Side-chain changes in an antibody Fv modelled against a DUF5678 protein

The target is a DUF5678 domain-containing protein from Chloroflexota, possibly a single domain of it.

Target sequence: MTDVMAMYKDKATRQAFISKGLEIYNSLKAQLEPAHNGEIVAIEPNSGDHVVGKTLGKADKAMFQKHPDTWVLFVRIGQPDANIPLKTW

Starting Fv, numbered sequentially along each chain: VH: QVQLQQSGAELVRPGTSVKMSCKAAGYTFTDFAMGWIKQRPGHGLEWIGDINPAKGNTNYNEKFKVKATLTADTSSVTAYMQLSSLTSEDSAIYYCTRSRLFGSTYWGQGTLVTVSA VL: DIVMTQSPSSLAMSVGQKVTLSCKSSQSLYYELSEENYLAWYQQKPGQSPKMLVYFAEVQFSGVPDRFIGSGSGTDFTLTISSVQAEDLADYFCQQSFTRPYTFGAGTKLELK

The two are predicted to dock like this:
Amino acid sequence: MTDVMAMYKDKATRQAFISKGLEIYNSLKAQLEPAHNGEIVAIEPNSGDHVVGKTLGKADKAMFQKHPDTWVLFVRIGQPDANIPLKTW
Amino acid sequence: QVQLQQSGAELVRPGTSVKMSCKAAGYTFTDFAMGWIKQRPGHGLEWIGDINPAKGNTNYNEKFKVKATLTADTSSVTAYMQLSSLTSEDSAIYYCTRSRLFGSTYWGQGTLVTVSA
Amino acid sequence: DIVMTQSPSSLAMSVGQKVTLSCKSSQSLYYELSEENYLAWYQQKPGQSPKMLVYFAEVQFSGVPDRFIGSGSGTDFTLTISSVQAEDLADYFCQQSFTRPYTFGAGTKLELK
């Protein structure tokens, strides 16, 4: 996998963004786990909005419809250490 | 609306250099890599490299590492590519692209470079 | 470098016909952590810059007509145009974004009869 994180300016900023997104994940956990385990939740940390998709690409497309051109945390449901921050399109 | 506006066509002599520009609009310039792609008729598309505009760090295709120099100016919201020691092999259309981990989502209109003996 | 092989090199079709374009990579484009294949499809009409049709092998890009369907995994990928329209006259390219240098297939030229 190539360096998908190359656009981050600062490790501390990236870690703060991830932490904020994972706080929202934890508040949603009861409705996400175990029913959606293995699926992807996209979380926009400023609004607190989320969408669930069966794959990263599907969650990305759905989140773009709501929040074009914004940073989003994508989290594997049931495995929150598997996460990636990504700017919608 | 994302827009990438490239500089105009260039007609240049072998052995010289050319510098082309790609002005970005409609998004936060420092949030995305700017990629550069070469297209020659009959030779398809070749990825040249990319630049992170926030820090100026670059990744080059080894094939172009000596040929191309990528820079970016955040104050003018513009990425640049300079091609050096031009030969007829460098005659092509050159595109700037806004890149994501899964490809080039937006493309400039292209800059035609013609190297004439 | 990952070699991307497209077939056929050119194809002539009538409006309404189903078209299937092939793209094969010399290495798997599947990344286990994301569970996605890093393969994109582009359309380039004469005199225009390329436009993305599909990313992650199967996800349609915004504004792309439903007739453009990406599929495949690992090393074997297809772009299907379910019912070709006159405006689909173009070159079609696949590209891997799994590892640098990112590489493109040589393209398939679609011509209409």

All structures and effects described here are computational predictions, not measurements.

With heavy-chain Thr105→Val and light-chain Val59→Thr/Arg100→Leu, the interface is predicted to become stronger. Light-chain Thr59, in CDR-L2, packs against target Gly57 and Lys61 as valine did, while the other two positions lose only marginal contacts. The binder shifts, bringing heavy-chain Phe32 against target Asp69 and Trp71 but breaking the salt bridge from heavy-chain Asp31 to target Lys87. No single change explains the gain. This mutant becomes the parent sequence.

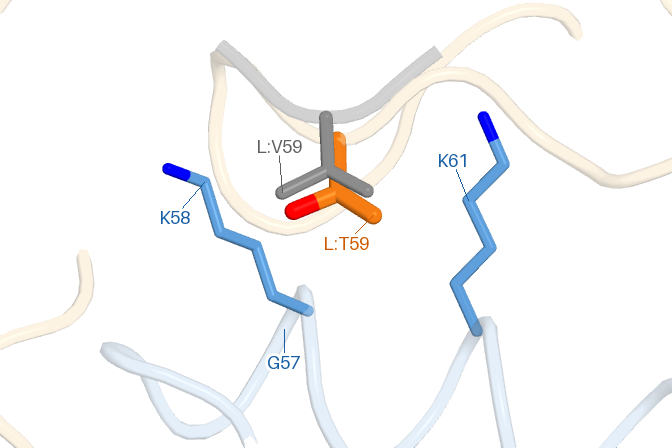
Light-chain Val59→Thr near target Gly57, Lys58 and Lys61, with the old side chain gray, the new one orange and target residues blue. Each close-up shows one of several predicted models, with close polar atoms joined by dashes; the description keeps to bonds found in a majority of the models.

Compared with the parent sequence, the mutant carrying heavy-chain Arg98→Pro and light-chain Glu35→Asp/Phe98→Val is probably a far weaker binder. No reliable complex emerges. In the parent sequence, heavy-chain Arg98 pairs with target Asp69, and light-chain Glu35 with target Arg76. Proline removes a charge and constrains the base of CDR-H3, while aspartate has a shorter reach, so either could contribute.

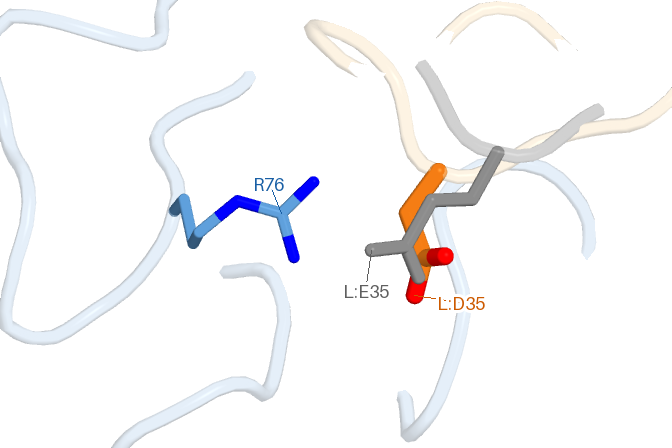
Light-chain Glu35→Asp beside target Arg76.

With heavy-chain Phe102→Arg and light-chain Phe98→Tyr/Leu100→Arg, affinity probably rises above that of the parent sequence. In CDR-H3, Phe102 packed against target Val4 and Leu86, whereas arginine only grazes target Met1 and Val4. Neither light-chain position holds a steady contact, so the contacts do not explain the improvement. All three changes are kept, including the return to the original light-chain Arg100.

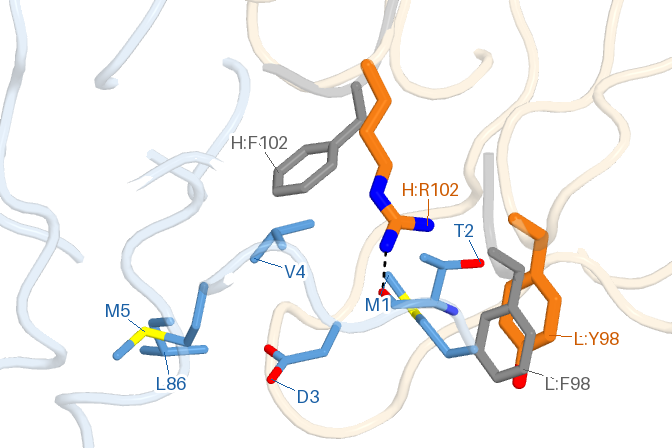
Heavy-chain Phe102→Arg and light-chain Phe98→Tyr near target Met1 to Met5 and Leu86.

Heavy-chain Ser99→Arg/Arg102→Phe with light-chain Gln60→Arg seems to diminish predicted affinity sharply. Heavy-chain Arg99 only brushes target Trp89, as serine did, and the restored Phe102 fails to recover its earlier packing. Light-chain Arg60 keeps the backbone hydrogen bond to target Lys61 but brings a positive charge close to that lysine, which may cause repulsion. Light-chain Ser62 also loses its hydrogen bond to target Gln65.

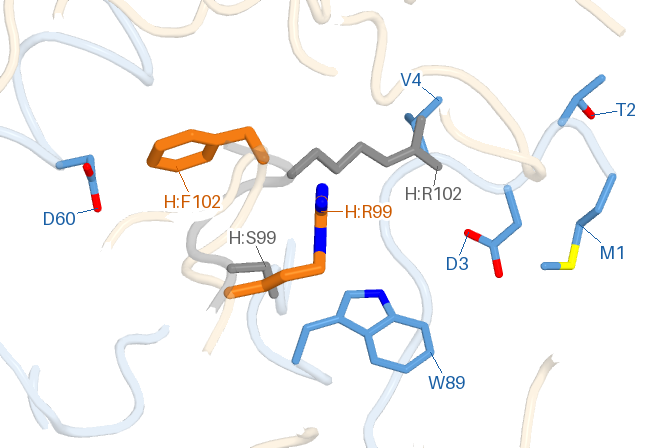
Heavy-chain Ser99→Arg/Arg102→Phe near target Met1 to Val4, Asp60 and Trp89.

The modelled effect of heavy-chain Thr30→Ile and light-chain Tyr38→Trp/Phe56→His/Thr59→Asn is a large drop in target engagement. The binder cannot be placed with confidence. In the parent sequence, light-chain Phe56 and Thr59 cover the target helix at Leu56, Gly57 and Lys61, and the other two positions make little or no contact. More polar replacements may suit that helix poorly, although four simultaneous changes leave the cause open.

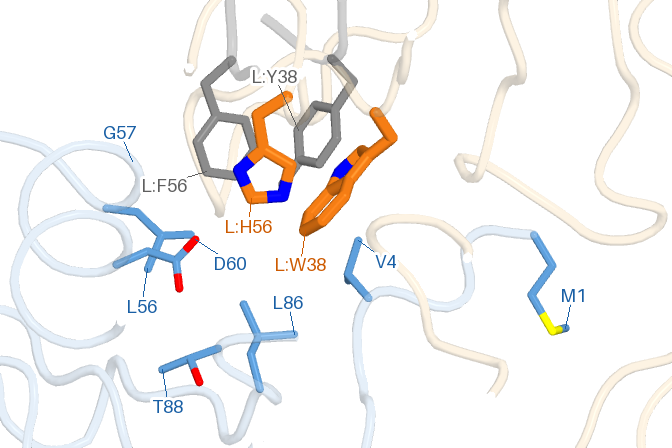
Light-chain Tyr38→Trp/Phe56→His near target Leu56, Gly57, Asp60 and Leu86.

Heavy-chain Arg102→Leu with light-chain Ser34→Ile/Glu58→Asp yields what is expected to be a much looser binder than the parent sequence. Light-chain Ile34 packs against target Leu56 and Ile84, where serine made only glancing contact. Its CDR-L1 neighbours lose ground, however: Leu33 gives up its backbone hydrogen bond to target Arg76, and Glu35 no longer packs on that arginine. Heavy-chain Leu102 merely skims target Trp89, and light-chain position 58 stays clear of the target.

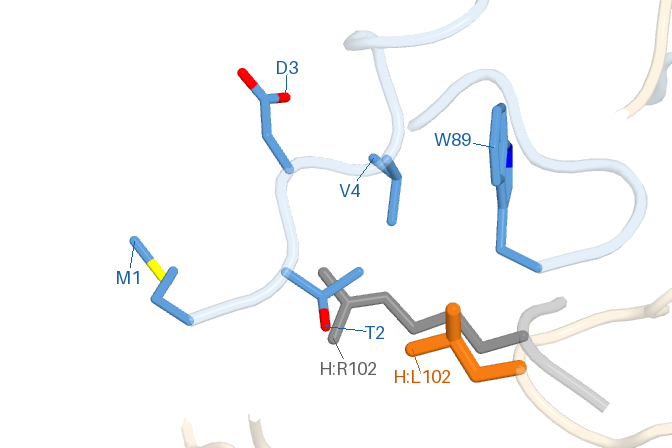
Heavy-chain Arg102→Leu near target Met1 to Val4 and Trp89.

Under light-chain Leu33→Glu/Ser34→Ile/Tyr38→Leu, the interface is predicted to become much weaker. Ile34 again reaches target Leu56 and Ile84, and position 38 has no steady contact. Glu33 loses the backbone hydrogen bond to target Arg76 and sits at the edge of target Met5 and Ile84, nonpolar neighbours that probably offer a carboxylate little. The binder also shifts, gaining CDR-H3 hydrogen bonds but losing the hold of heavy-chain Asp31 on target Lys9 and Trp71.

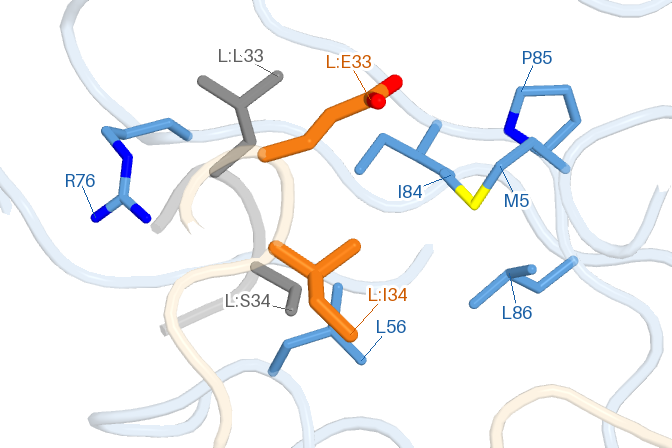
Light-chain Leu33→Glu/Ser34→Ile near target Met5, Leu56, Arg76 and Ile84.

Against the parent sequence, the mutant with heavy-chain Lys55→Asn/Arg102→Phe and light-chain Tyr38→Phe is probably a much weaker binder. In CDR-H2, Lys55 lay against target Lys9, a contact the shorter asparagine does not keep. Heavy-chain Tyr106 also leaves target Asp69, while light-chain position 38 still has no steady contact. Heavy-chain Phe102 now packs on target Asp60 and Leu86, so added contact alone is a poor guide.

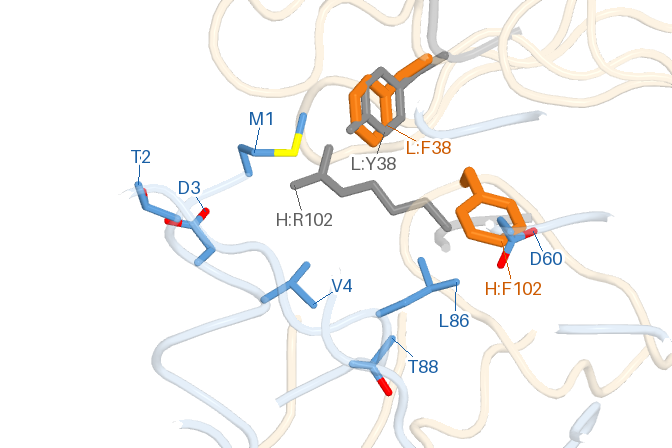
Heavy-chain Arg102→Phe and light-chain Tyr38→Phe near target Val4, Asp60, Leu86 and Thr88.

With heavy-chain Arg102→Gly and light-chain Ser34→Ile/Glu35→Trp/Tyr38→Leu, affinity probably exceeds that of the parent sequence. Light-chain Trp35 trades the salt bridge to target Arg76 for packing across Ile40, Arg76 and Ala82, beside the contact of Ile34 with target Leu56 and Ile84. An indole ring can cover nonpolar surface and lie against arginine, which may suit this patch. The binder shifts, and heavy-chain Asp31 regains its salt bridge to target Lys87. Ile34 and Leu38 also appeared in a losing mutant, which points to Trp35, the nearly contact-free Gly102, or the combination. This mutant becomes the parent sequence.

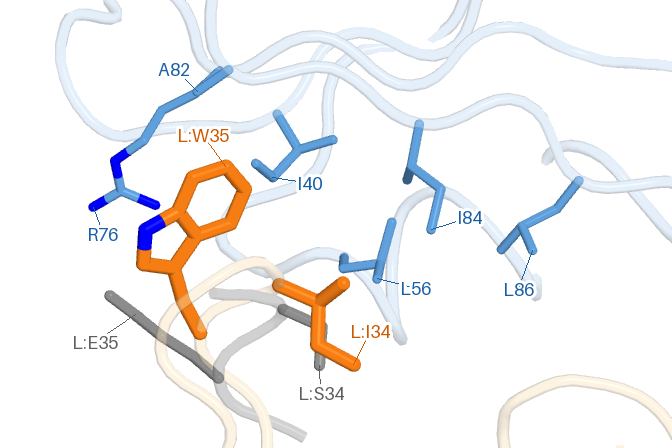
Light-chain Ser34→Ile/Glu35→Trp near target Ile40, Leu56, Arg76, Ala82 and Ile84.

Heavy-chain Thr30→Trp with light-chain Tyr31→Val/Phe56→Gln appears to reduce predicted affinity greatly. Light-chain Val31 preserves the packing on target Met1, and heavy-chain position 30 loses only a faint contact with target Met7. Light-chain Gln56, however, scarcely reaches target Leu56 and Gly57, and nearby Tyr55 and Phe61 stop packing on target Asp60 and Phe64, respectively. Glycine leaves a helix surface exposed, and a flat ring probably covers it better than a flexible amide.

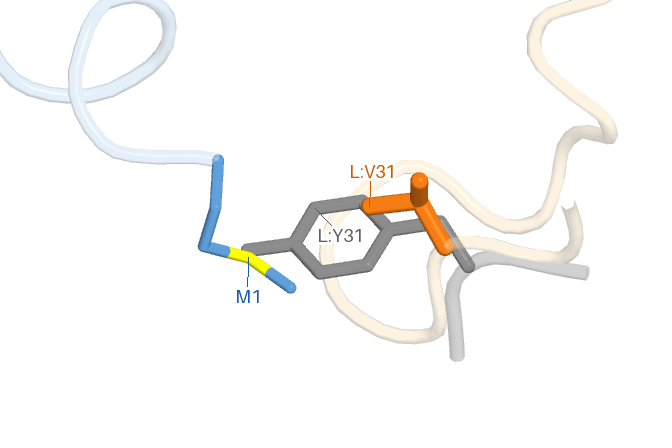
Light-chain Tyr31→Val beside target Met1.

For heavy-chain Arg98→Val/Arg100→Met and light-chain Leu38→Phe, modelled target engagement falls far below that of the parent sequence. Heavy-chain Arg100 formed a salt bridge with target Asp60, hydrogen-bonded to the target Lys87 backbone and packed on target Trp89. Methionine retains only the packing, so the missing guanidinium group is a plausible cause. The other two positions had little or no contact. The binder shifts, gaining contacts at target Trp89 while heavy-chain Asp31 leaves target Trp71.

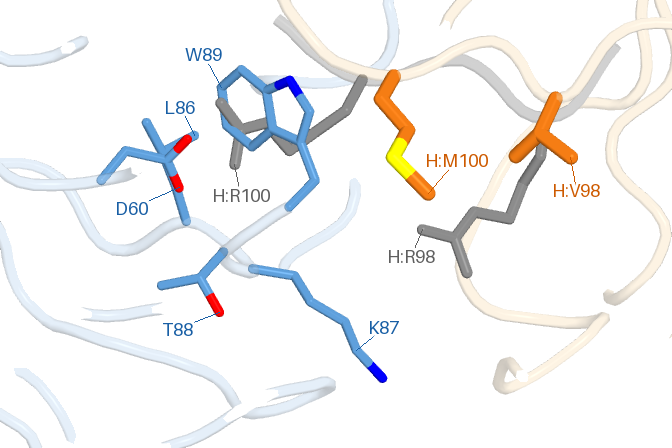
Heavy-chain Arg98→Val/Arg100→Met near target Asp60 and Leu86 to Trp89.

Light-chain Ile34→Val/Phe56→Glu/Phe61→Trp gives a binder expected to be far looser than the parent sequence. The shorter Val34 only grazes target Leu56 and Ile84, Glu56 largely loses target Leu56 and Gly57, and Trp61 keeps target Trp89 but loses Phe64. Light-chain Tyr55 also loses its hydrogen bond to target Asp60. Light-chain Trp35 gains packing, but apparently too little to compensate.

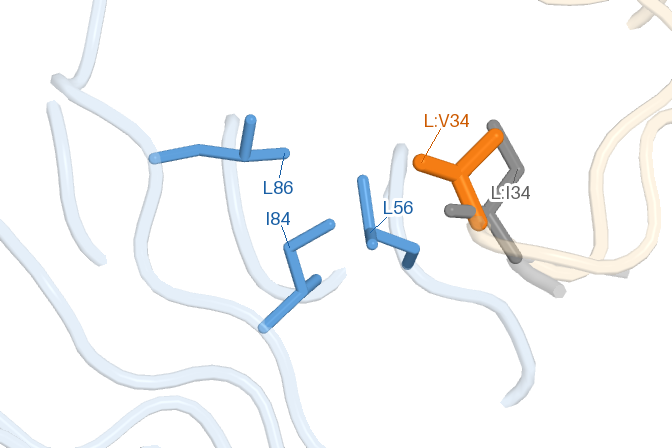
Light-chain Ile34→Val near target Leu56, Ile84 and Leu86.

With heavy-chain Asp31→Tyr/Asn52→Phe and light-chain Trp35→Asp, the interface is predicted to weaken greatly. Heavy-chain Tyr31 still packs on target Trp71 and Lys87, but without the hydrogen bond and salt bridge. Heavy-chain Phe52 replaces a hydrogen bond to the target Ala6 backbone with packing on Asp3 and Ala6. Light-chain Asp35 forms a salt bridge with target Arg76 but uncovers Ile40 and Ala82. These exchanges suggest that the heavy-chain sites prefer polar groups and the light-chain site a broad ring.

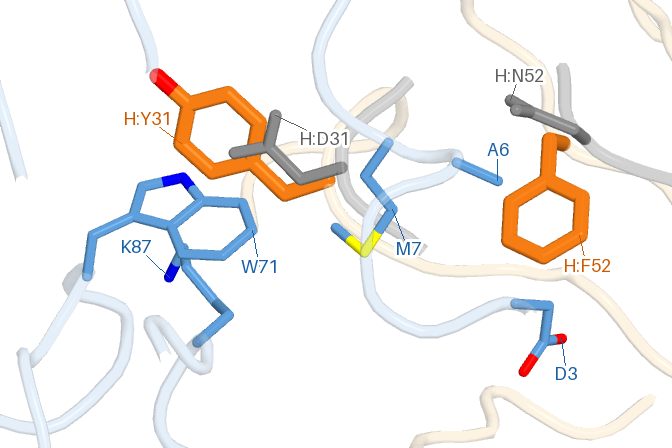
Heavy-chain Asp31→Tyr/Asn52→Phe near target Asp3, Ala6, Met7, Trp71 and Lys87.

Relative to the parent sequence, the mutant with heavy-chain Leu101→Asn/Gly102→Arg and light-chain Phe56→Leu is probably the weaker binder. Heavy-chain Arg102 engages target Asp60, Lys87 and Trp89, but these are already the partners of heavy-chain Arg100, so it may add little. Heavy-chain Asn101 keeps target Val4 and loses Leu86, and light-chain Leu56 only brushes target Leu56 and Gly57. As the binder shifts, heavy-chain Asp31 loses its packing on target Trp71 and Lys87.

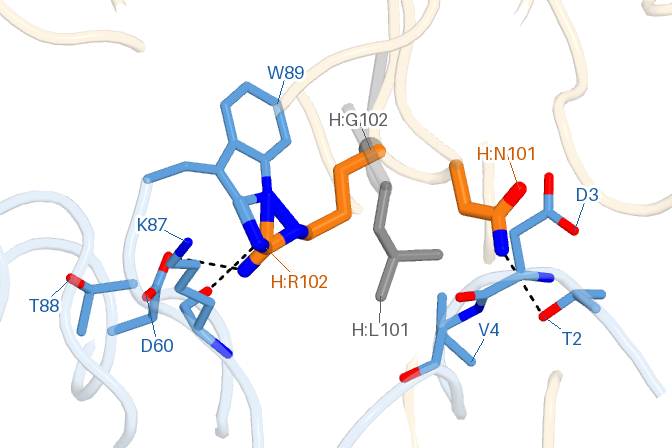
Heavy-chain Leu101→Asn/Gly102→Arg near target Val4, Asp60, Lys87 and Trp89, with the old binder superimposed on the new position.

With heavy-chain Tyr27→Met/Asp31→Asn and light-chain Phe56→Arg, affinity probably sinks far below that of the parent sequence. The complex is too uncertain to assign new contacts. Heavy-chain Tyr27 had only skimmed target Asp69, but Asn31 lacks the charge that paired with target Lys87, and light-chain Arg56 removes the ring from target Leu56 and Gly57. Either loss could matter.

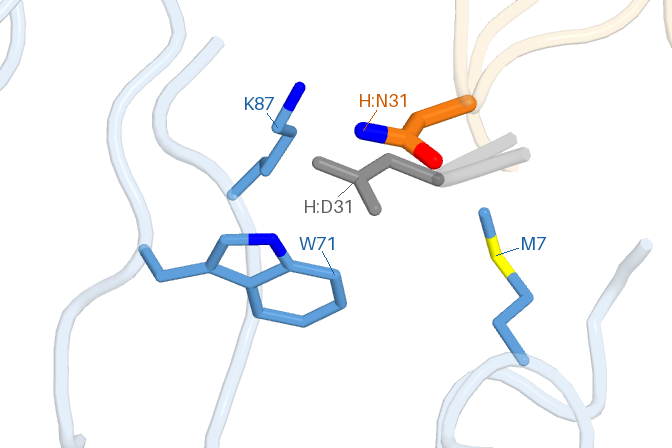
Heavy-chain Asp31→Asn near target Met7, Trp71 and Lys87.

The best design carries heavy-chain Phe102→Gly/Thr105→Val and light-chain Ser34→Ile/Glu35→Trp/Tyr38→Leu/Val59→Thr/Phe98→Tyr. Its interface is modelled with confidence, and it is predicted to bind far better than the starting Fv.

Final sequence: VH: QVQLQQSGAELVRPGTSVKMSCKAAGYTFTDFAMGWIKQRPGHGLEWIGDINPAKGNTNYNEKFKVKATLTADTSSVTAYMQLSSLTSEDSAIYYCTRSRLGGSVYWGQGTLVTVSA VL: DIVMTQSPSSLAMSVGQKVTLSCKSSQSLYYELIWENLLAWYQQKPGQSPKMLVYFAETQFSGVPDRFIGSGSGTDFTLTISSVQAEDLADYFCQQSYTRPYTFGAGTKLELK

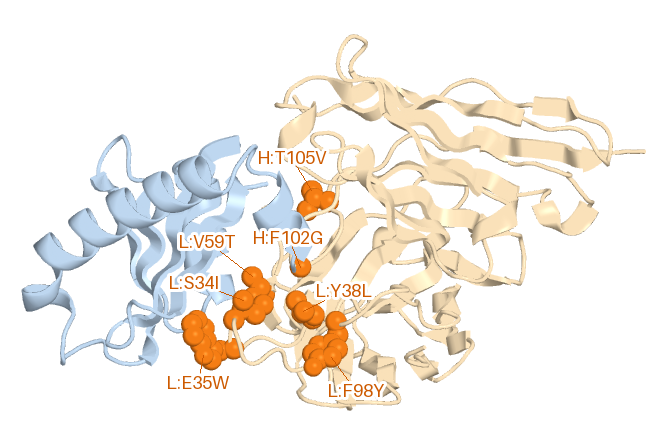
The final complex, with the target pale blue, the binder pale orange and side chains that differ from the start as orange spheres.

The predictions favor broad nonpolar packing from the light chain, though no change was tested alone. Light-chain Ile34 and Trp35 together cover target Ile40, Leu56, Arg76, Ala82 and Ile84. Phe56 lies on target Leu56 and Gly57, and every mutant replacing it fares worse. Light-chain Tyr55 and Phe61 pack on target Trp89, while Glu36 hydrogen-bonds to the target backbone at Leu56 and Gly57.

From the heavy chain, the predictions favor well-placed polar groups: Asp31 for target Trp71 and Lys87, Asn52 for the target Ala6 backbone, and Arg100 for target Asp60. Nonpolar Leu101 suits target Val4 and Leu86, and position 102 needs no side chain in the best design. The predictions argue against trading these polar groups for packing alone, shrinking light-chain Ile34 or Trp35, placing an acid at light-chain position 33, or bringing a positive charge near target Lys61.